# Side-chain changes in a minibinder against an Oleaceae pectinesterase inhibitor domain-containing protein

A histidine stood out among the small serine, threonine and alanine side chains of one helix in the target, a pectinesterase inhibitor domain-containing protein from Oleaceae. A 76-residue minibinder met this surface with its second helix, its fourth helix and a loop.

Target sequence: MAIGKFNSFSFFLLAIVASIFTQHASATSIDASSLCKSSKDKDLCATMVNGATNWHDAIGNAINATLSVANELQSKSGFVAASIANLPPSIKETCKESFQTTSDMLHEGLEHLAAGDNSSLHTKLSAALDTECTDELSDHGVASPIANMIEDLHKKVSVCLAIMIQNENVTA

Starting binder sequence: MIDELLKIKDPALRRRRILEARAEFRRRLAEVDRARDEVRRRYRDDPERAREILKGIKLPRIPVKANVIAHRLLLQ

Predicted complex (target, then binder):
């Protein structure tokens, strides 16, 4: 037969299946790799883009993943307050405002994405990073699970910004 | 502006200057957002007119690559 050194259709069928599998896997890997090219944490970025095959869907998925953490921090405001209960009330208010600001900016960013306004989206993603809460906690030596959640939030905002680089319309 | 701040060699000074630049950016953003919200409120019954006016009121911009680098430096 034309496909190999053996006359077995088994080798021919295996070659076809392997070719199809390789082509499919390679296309998926290339898309995720190019969307995450500028991310320092490529594994986190790949998770956040969640199988998206174009920039619009990838950045939307990444923003939604980031929103999940921001919303969890907001919804656990009593837990957050308990974690910093021994700190001045102004610090508790700073952290509460920080999480609200991050969530608001990410929501508004999704609206800009839907409207095709990528310049405004970049501005809102830039404003979504608010380090005032972590700065206050660090200054007071707080090492708690809440600090780890806030660090996770910041890393995810950074991934969103790295994905923004992959859209030439916003890299003016 | 942020590009120049990234060239600062002293990490503590660089961080302080980046935080100051980001505070000014947030203040300017809030000012522009208020102006845009006023347009939406004033022309809520004429959304086509609102859209045209809003095209002239752009949000402040930050260079994307410099902003990514600055963000990473803030996270230390």
């Amino acid at each position: 037969m034309a496909i190999g050194k053996f006359n077995s259709f088994s080798f021919f069928l295996l070659a076809i299946v392997a070719s199809i599998f390789t082509q499919h896997a390679s296309a998926t890997s290339i898309d995720a790799s190019s969307l995450c090219k500028s991310s320092k944490d490529k594994d986190l970025c790949a998770t956040m883009v969640n199988g998206a095959t174009n920039w619009h869907d990838a950045i939307g998925n990444a923003i939604n993943a980031t929103l999940s953490v921001a919303n969890e921090l907001q919804s656990k405001s009593g837990f957050v307050a308990a974690s910093i209960a021994n700190l001045p009330p102004s610090i508790k208010e700073t952290c509460k405002e920080s999480f609200q600001t991050t969530s608001d900016m990410l929501h508004e960013g999704l609206e800009h994405l839907a409207a095709g306004d990528n310049s405004s989206l970049h501005t809102k993603l830039s404003a979504a990073l608010d380090t005032e809460c972590t700065d206050e906690l660090s200054d007071h030596g707080v090492a708690s699970p809440i600090a780890n959640m806030i660090e996770d939030l910041h890393k995810k905002v950074s991934v969103c910004l790295a994905i923004m680089i992959q859209n030439e319309n916003v890299t003016a | 502006m942020i590009d120049e701040l990234l060239k600062i060699k002293d990490p503590a000074l660089r961080r302080r200057r980046i935080l100051e630049a980001r505070a000014e950016f947030r203040r300017r953003l809030a000012e522009v957002d208020r102006a845009r919200d006023e347009v939406r409120r004033r022309y809520r019954d004429d959304p086509e007119r609102a859209r045209e006016i809003l095209k002239g009121i752009k949000l402040p911009r930050i260079p994307v690559k410099a902003n990514v680098i600055a963000h990473r430096l803030l996270l230390q």

All structures and changes in binding described here were computed, and none was measured experimentally. Each mutant was made from, and compared with, the best design so far, termed the template. Mutations were always in the binder.

## Pro63 to His and Val64 to Lys

Pro63, in the loop, only grazed target His122, while Val64, in the fourth helix, rested against target His122, Met164, Ile165 and Val170. Changing them to histidine and lysine caused a large predicted loss. The mutant could not be placed reliably on the target. A charge in the largely nonpolar surroundings of position 64 was a plausible cause, although the two mutations were not separated.

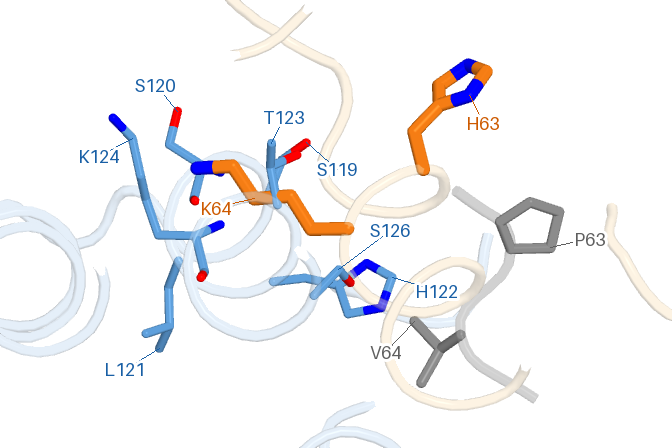
Pro63 to His and Val64 to Lys, overlaid on the template pose near target His122 and Thr123, with old side chains gray, new ones orange and target residues blue. Each close-up shows one of several predicted models, with close polar atoms joined by dashes; the text follows the consensus of the predictions, so the two can differ.

## Leu59 to Val and Leu74 to Pro

Valine replaced loop residue Leu59, which lay across target Ser120, Thr123 and Lys124, and proline replaced Leu74, which brushed target Leu129. Predicted affinity fell sharply, and no dependable binding arrangement emerged. Proline may have disrupted the fourth helix, but the shorter loop side chain could also have contributed.

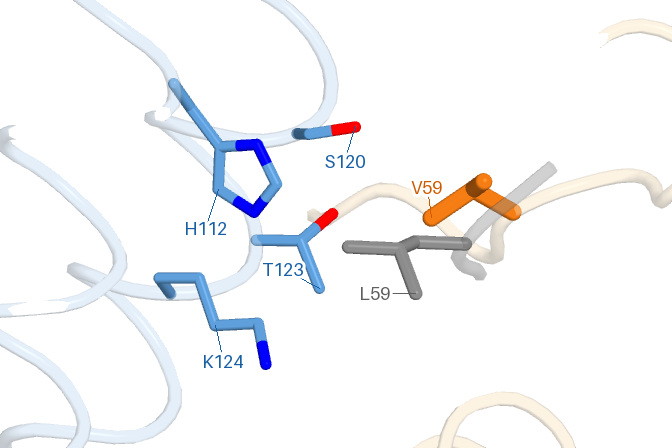
Leu59 to Val, overlaid on the template pose beside target Ser120, Thr123 and Lys124.

## Arg72 to His

Arg72, in the fourth helix, formed a hydrogen bond to the backbone of target Ser38. The histidine mutant was a better predicted binder and became the template. His72 lay against target Lys40 and hydrogen-bonded to target Ser158. A compact, mostly uncharged side chain probably suited the neighboring lysine better than a long, positive one.

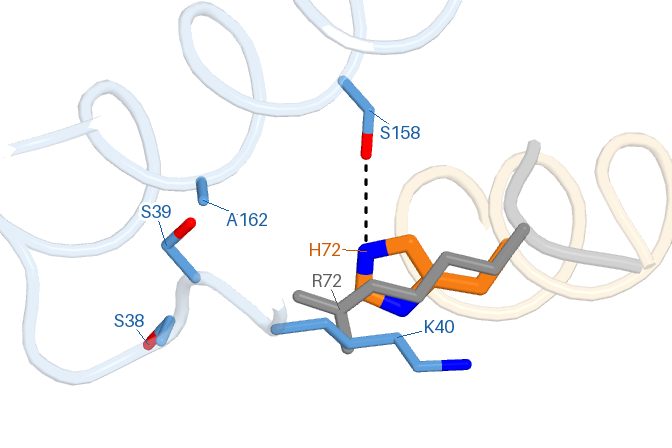
Arg72 to His, with target Ser38, Lys40 and Ser158.

## Asn67 to Arg

On the same helix, Asn67 hydrogen-bonded to target Ser126. Arginine here was expected to hurt binding severely, and the complex lacked a credible pose. The much longer, positively charged side chain may have been difficult to accommodate so close to the target helix.

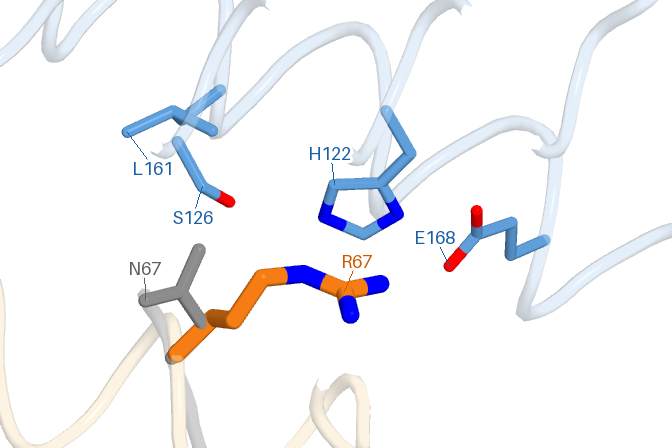
Asn67 to Arg, with target His122, Ser126, Leu161 and Glu168.

## Phe25 to Asp

The ring of Phe25, in the second helix, covered target Thr123, Ser126 and Ala127. Replacement with aspartate gave a far poorer predicted binder, whose position on the target was uncertain. These small target residues probably offered a shallow platform for a ring, with little to compensate a carboxylate for shedding its water.

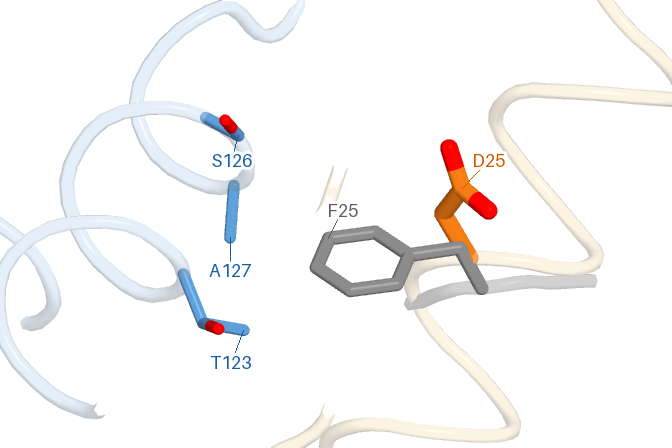
Phe25 to Asp, with target Thr123, Ser126 and Ala127.

## Asn67 to Asp

Asn67, the partner of target Ser126, was next exchanged for aspartate. Predicted affinity rose, and the mutation was carried forward. Asp67 hydrogen-bonded to both target His122 and Ser126, and binder Arg22 gained a bond to that serine. Unlike arginine, aspartate preserved the size of asparagine, and its two acceptor oxygens probably matched the histidine and serine well.

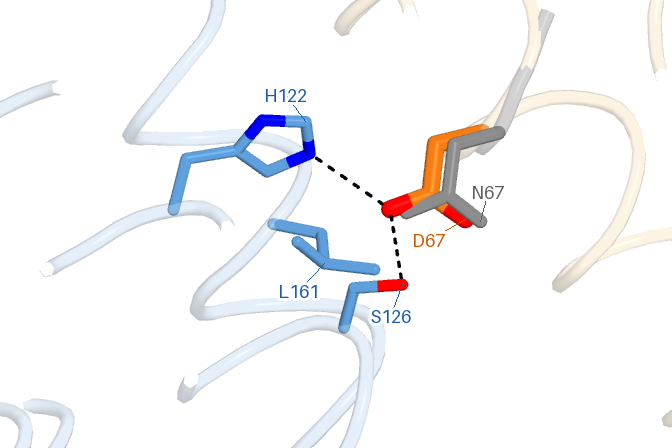
Asn67 to Asp, with target His122, Ser126 and Leu161.

## Leu59 to Thr

In this template, Leu59 contacted target Ser120 and Thr123. Substituting threonine brought a large predicted loss. Thr59 still touched Thr123 and formed a hydrogen bond to Ser120, while binder Leu29 reached target Lys124. The new polar contact apparently could not replace the reach and hydrophobic bulk of leucine, a reading consistent with the earlier valine-containing mutant.

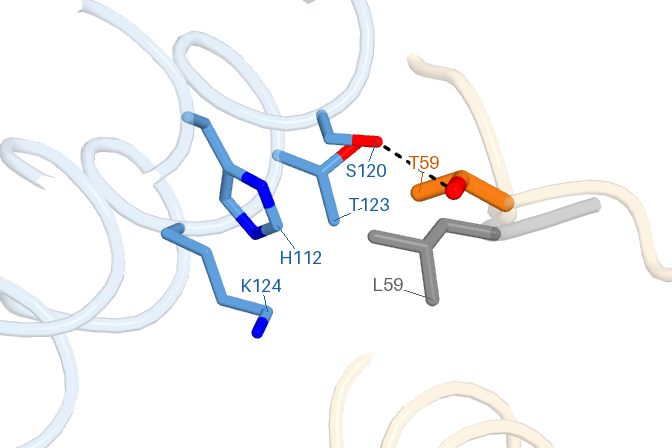
Leu59 to Thr, with target Ser120, Thr123 and Lys124.

## Phe25 to Tyr

Tyrosine added a hydroxyl to the Phe25 ring, which sat over target Thr123, Ser126 and Ala127. Predicted affinity fell. Tyr25 stayed against Ser126 and hydrogen-bonded to the Thr123 backbone, but no longer packed against Thr123 or Ala127. Together with the aspartate result, this suggested a preference for a wholly nonpolar side chain.

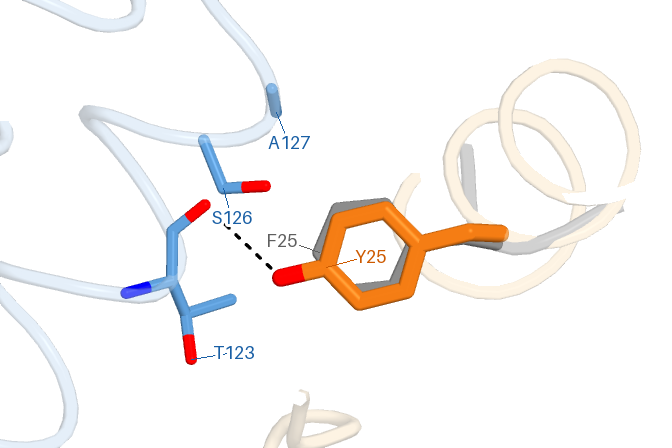
Phe25 to Tyr, with target Thr123, Ser126 and Ala127.

## Leu29 to Val and Ile69 to Glu

Leu29, in the second helix, touched target Thr123, whereas Ile69, in the fourth, had no persistent target contact. Their replacement by valine and glutamate produced a predicted gain, and both entered the template. Val29 nestled among target Met105, Thr123, Lys124 and Ala127, while Glu69 found no steady partner on the target.

Binder Arg26 gained contacts with target Ser98 and Thr101. Meanwhile, binder Arg15 lost its salt bridge to target Asp135, and binder Arg22 and Arg61 lost hydrogen bonds to the target's Ser126 backbone and Ser119, respectively. The smaller valine may have let the helix settle differently, but neither mutation could be credited alone.

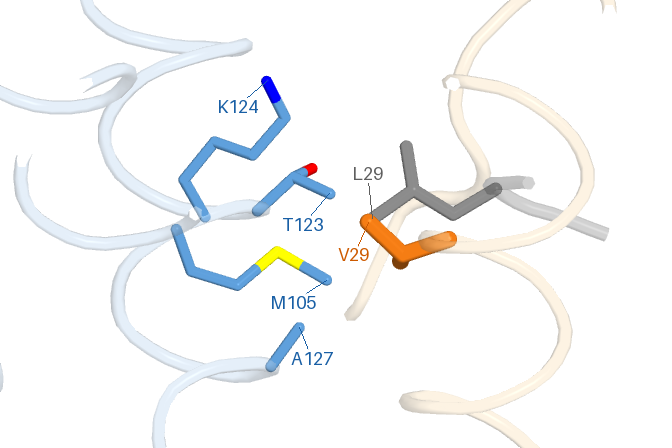
Leu29 to Val, with target Met105, Thr123, Lys124 and Ala127.

## His72 to Asp

His72 leaned on target Lys40 and hydrogen-bonded to target Ser158. Aspartate left predicted affinity essentially unchanged, so histidine was retained. Asp72 kept both interactions, suggesting that either compact polar residue could serve. Elsewhere, binder Arg26 traded bonds to target Ser98 for packing against target Ala127 and Asp130, and binder Arg22 lost its bond to target Ser126.

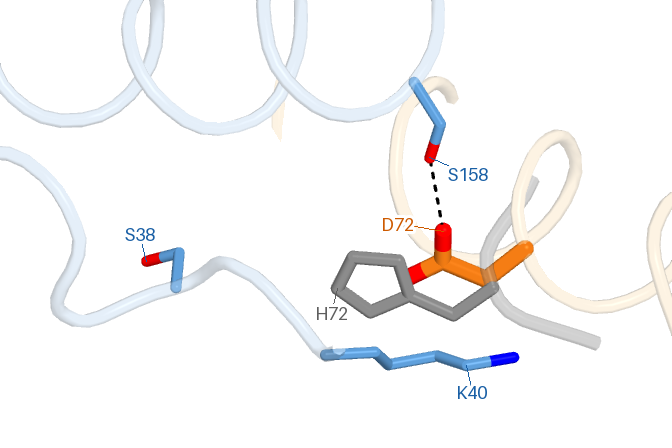
His72 to Asp, with target Ser38, Lys40 and Ser158.

## His71 to Gly

His71, in the fourth helix, lay against target Leu129, Val157, Ser158 and Leu161. Mutation to glycine was expected neither to help nor to hurt appreciably, and was not adopted. Gly71 made only a marginal contact with Leu129, while binder Arg26 again shifted toward target Ala127 and Asp130. The contacts did not explain why losing so much packing was tolerated.

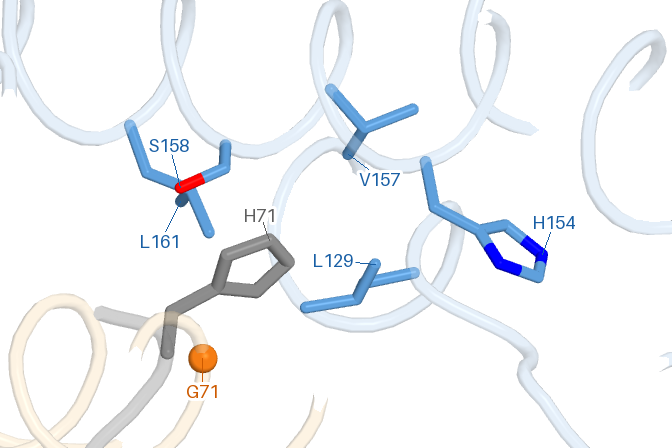
His71 to Gly, with target Leu129, Val157, Ser158 and Leu161.

## Arg26 to Glu and Asp67 to Lys

Arg26, in the second helix, formed a salt bridge with target Glu132 and hydrogen-bonded to target Ser98, Thr102 and the backbone from Ala127 to Leu129. Asp67 bridged target His122 and Ser126. Reversing both charges gave a poorer predicted binder.

The binder adopted a different pose, with Glu26 bonded to His122 and Ser126, and Lys67 to the backbone of Ala127 and Leu129. Each target site thus received the same charge as before from a different binder position, suggesting that the first preferred a carboxylate and the second a positive hydrogen-bond donor.

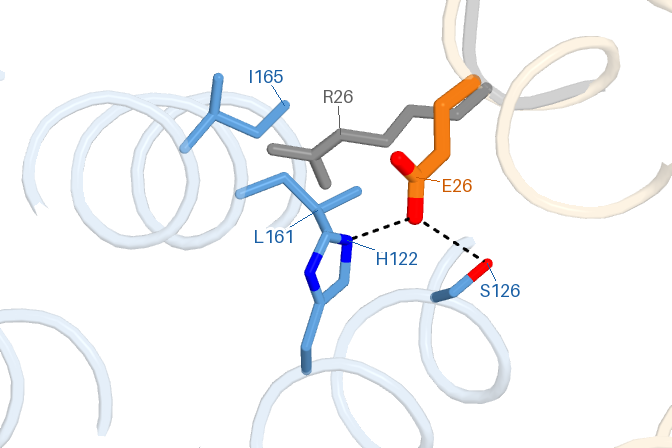
Arg26 to Glu, with the old binder overlaid on the new pose near target His122, Ser126 and Leu161.

## His72 to Tyr

His72, still engaging target Lys40 and Ser158, was changed to tyrosine. The result was a predicted loss. Tyr72 kept the lysine contact but lacked the serine bond, and binder Arg26 and Arg61 lost hydrogen bonds to target Thr102 and Thr123, respectively. Like arginine, tyrosine may have been too long to engage Ser158 as histidine and aspartate had.

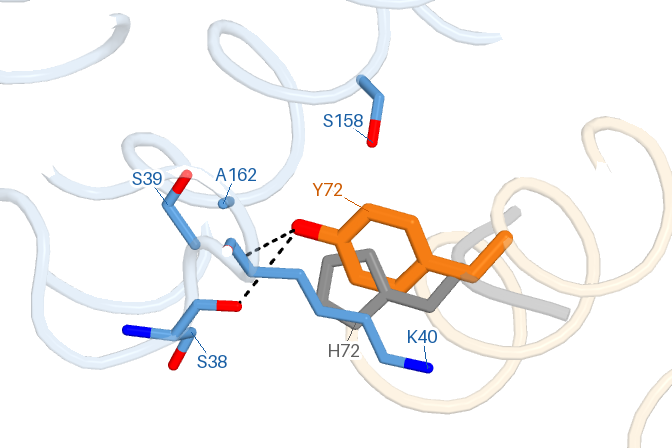
His72 to Tyr, with target Lys40, Ser158 and Ala162.

## Asp33 to Leu

Asp33, in the second helix, formed a salt bridge with target Lys124 but also lay near the like charge of target Glu108. With leucine in its place, predicted affinity fell steeply. Leu33 touched target Met105 and Lys124, and binder Val29 lost contact with that lysine. The salt bridge apparently mattered more than the added nonpolar contact or any relief from repulsion.

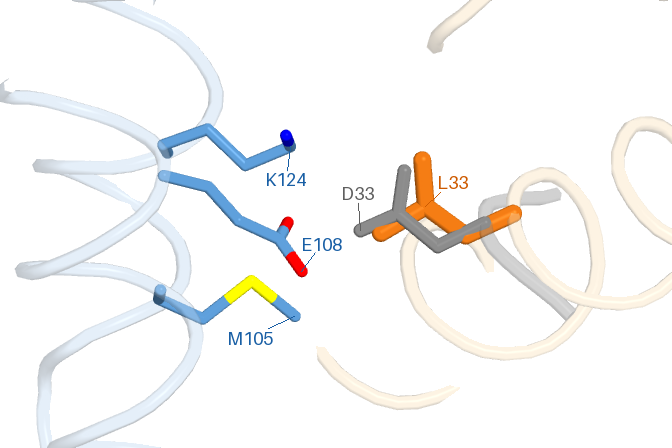
Asp33 to Leu, with target Met105, Glu108 and Lys124.

## Arg22 to Val

Arg22, in the second helix, hydrogen-bonded to target Ser126. Valine was expected to help, and this mutant became the template. Val22 only skimmed target Leu129 and Thr131. Binder Arg26 gained packing against target Ala127, while the binder's Ile62 backbone lost its bond to target His122. These contacts offered no clear explanation, although removing a long, positive neighbor might have eased the placement of Arg26.

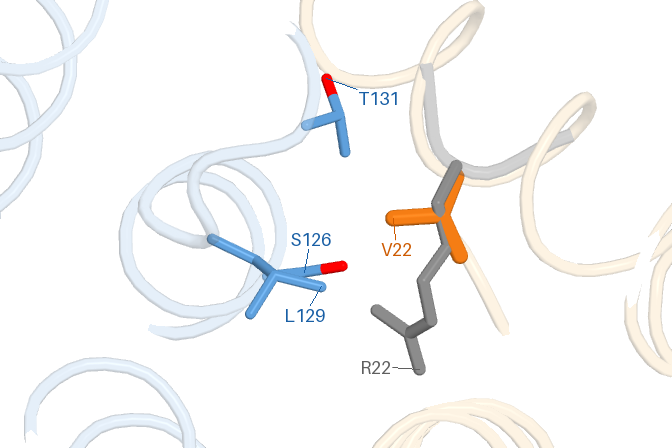
Arg22 to Val, with target Ser126, Leu129 and Thr131.

## Asp67 to Pro

Asp67 rested against target His122 and hydrogen-bonded to it and to target Ser126. The proline mutant was a far poorer predicted binder. Pro67 touched target Ser126 and Leu161 but made neither hydrogen bond. Their loss, perhaps compounded by strain in the fourth helix, probably outweighed the packing gained by binder Val22 and His71.

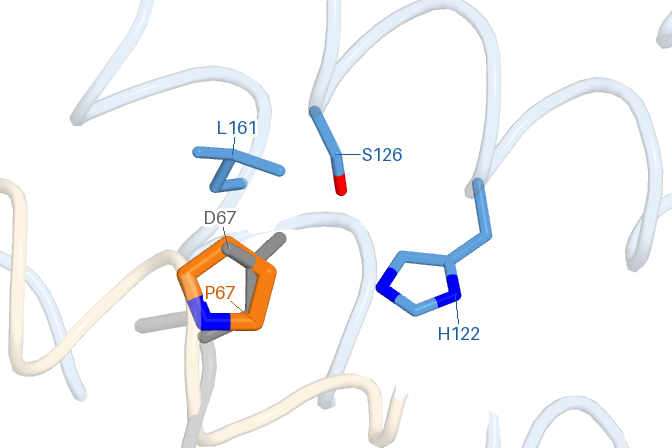
Asp67 to Pro, with target His122, Ser126 and Leu161.

## The resulting design and the target's preferences

The best design combined Arg22 to Val, Leu29 to Val, Asn67 to Asp, Ile69 to Glu and Arg72 to His. It was a far better predicted binder than the starting design, with a confidently modelled interface.

Final binder sequence: MIDELLKIKDPALRRRRILEAVAEFRRRVAEVDRARDEVRRRYRDDPERAREILKGIKLPRIPVKADVEAHHLLLQ

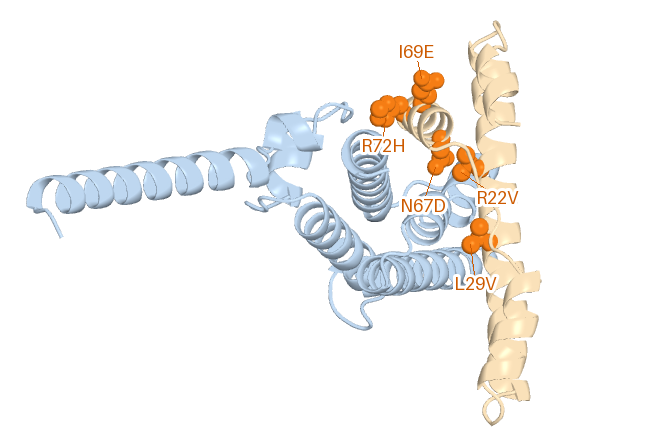
The final complex, with the target pale blue, the binder pale orange and side chains that differ from the start shown as orange spheres.

The predictions favored nonpolar binder side chains around target Thr123: phenylalanine at 25, leucine at 59 and valine at 29, the last tested only alongside Glu69. Around these, they favored short carboxylates at 67, facing target His122 and Ser126, and at 33, facing target Lys124. Arginine at 26, reaching target Glu132 and the nearby backbone, and valine at 64, against target Ile165, also appeared suitable, although both were changed only in double mutants.

Compact side chains were preferred at binder positions 22 and 72. Histidine and aspartate served comparably at 72, though the bond to target Ser158 was absent from the final model, and the side chain at 71 seemed dispensable. The predictions argued against polar replacements at binder positions 25 and 59, removal of the acid at 33, long side chains at 72, and a positive residue or proline at 67.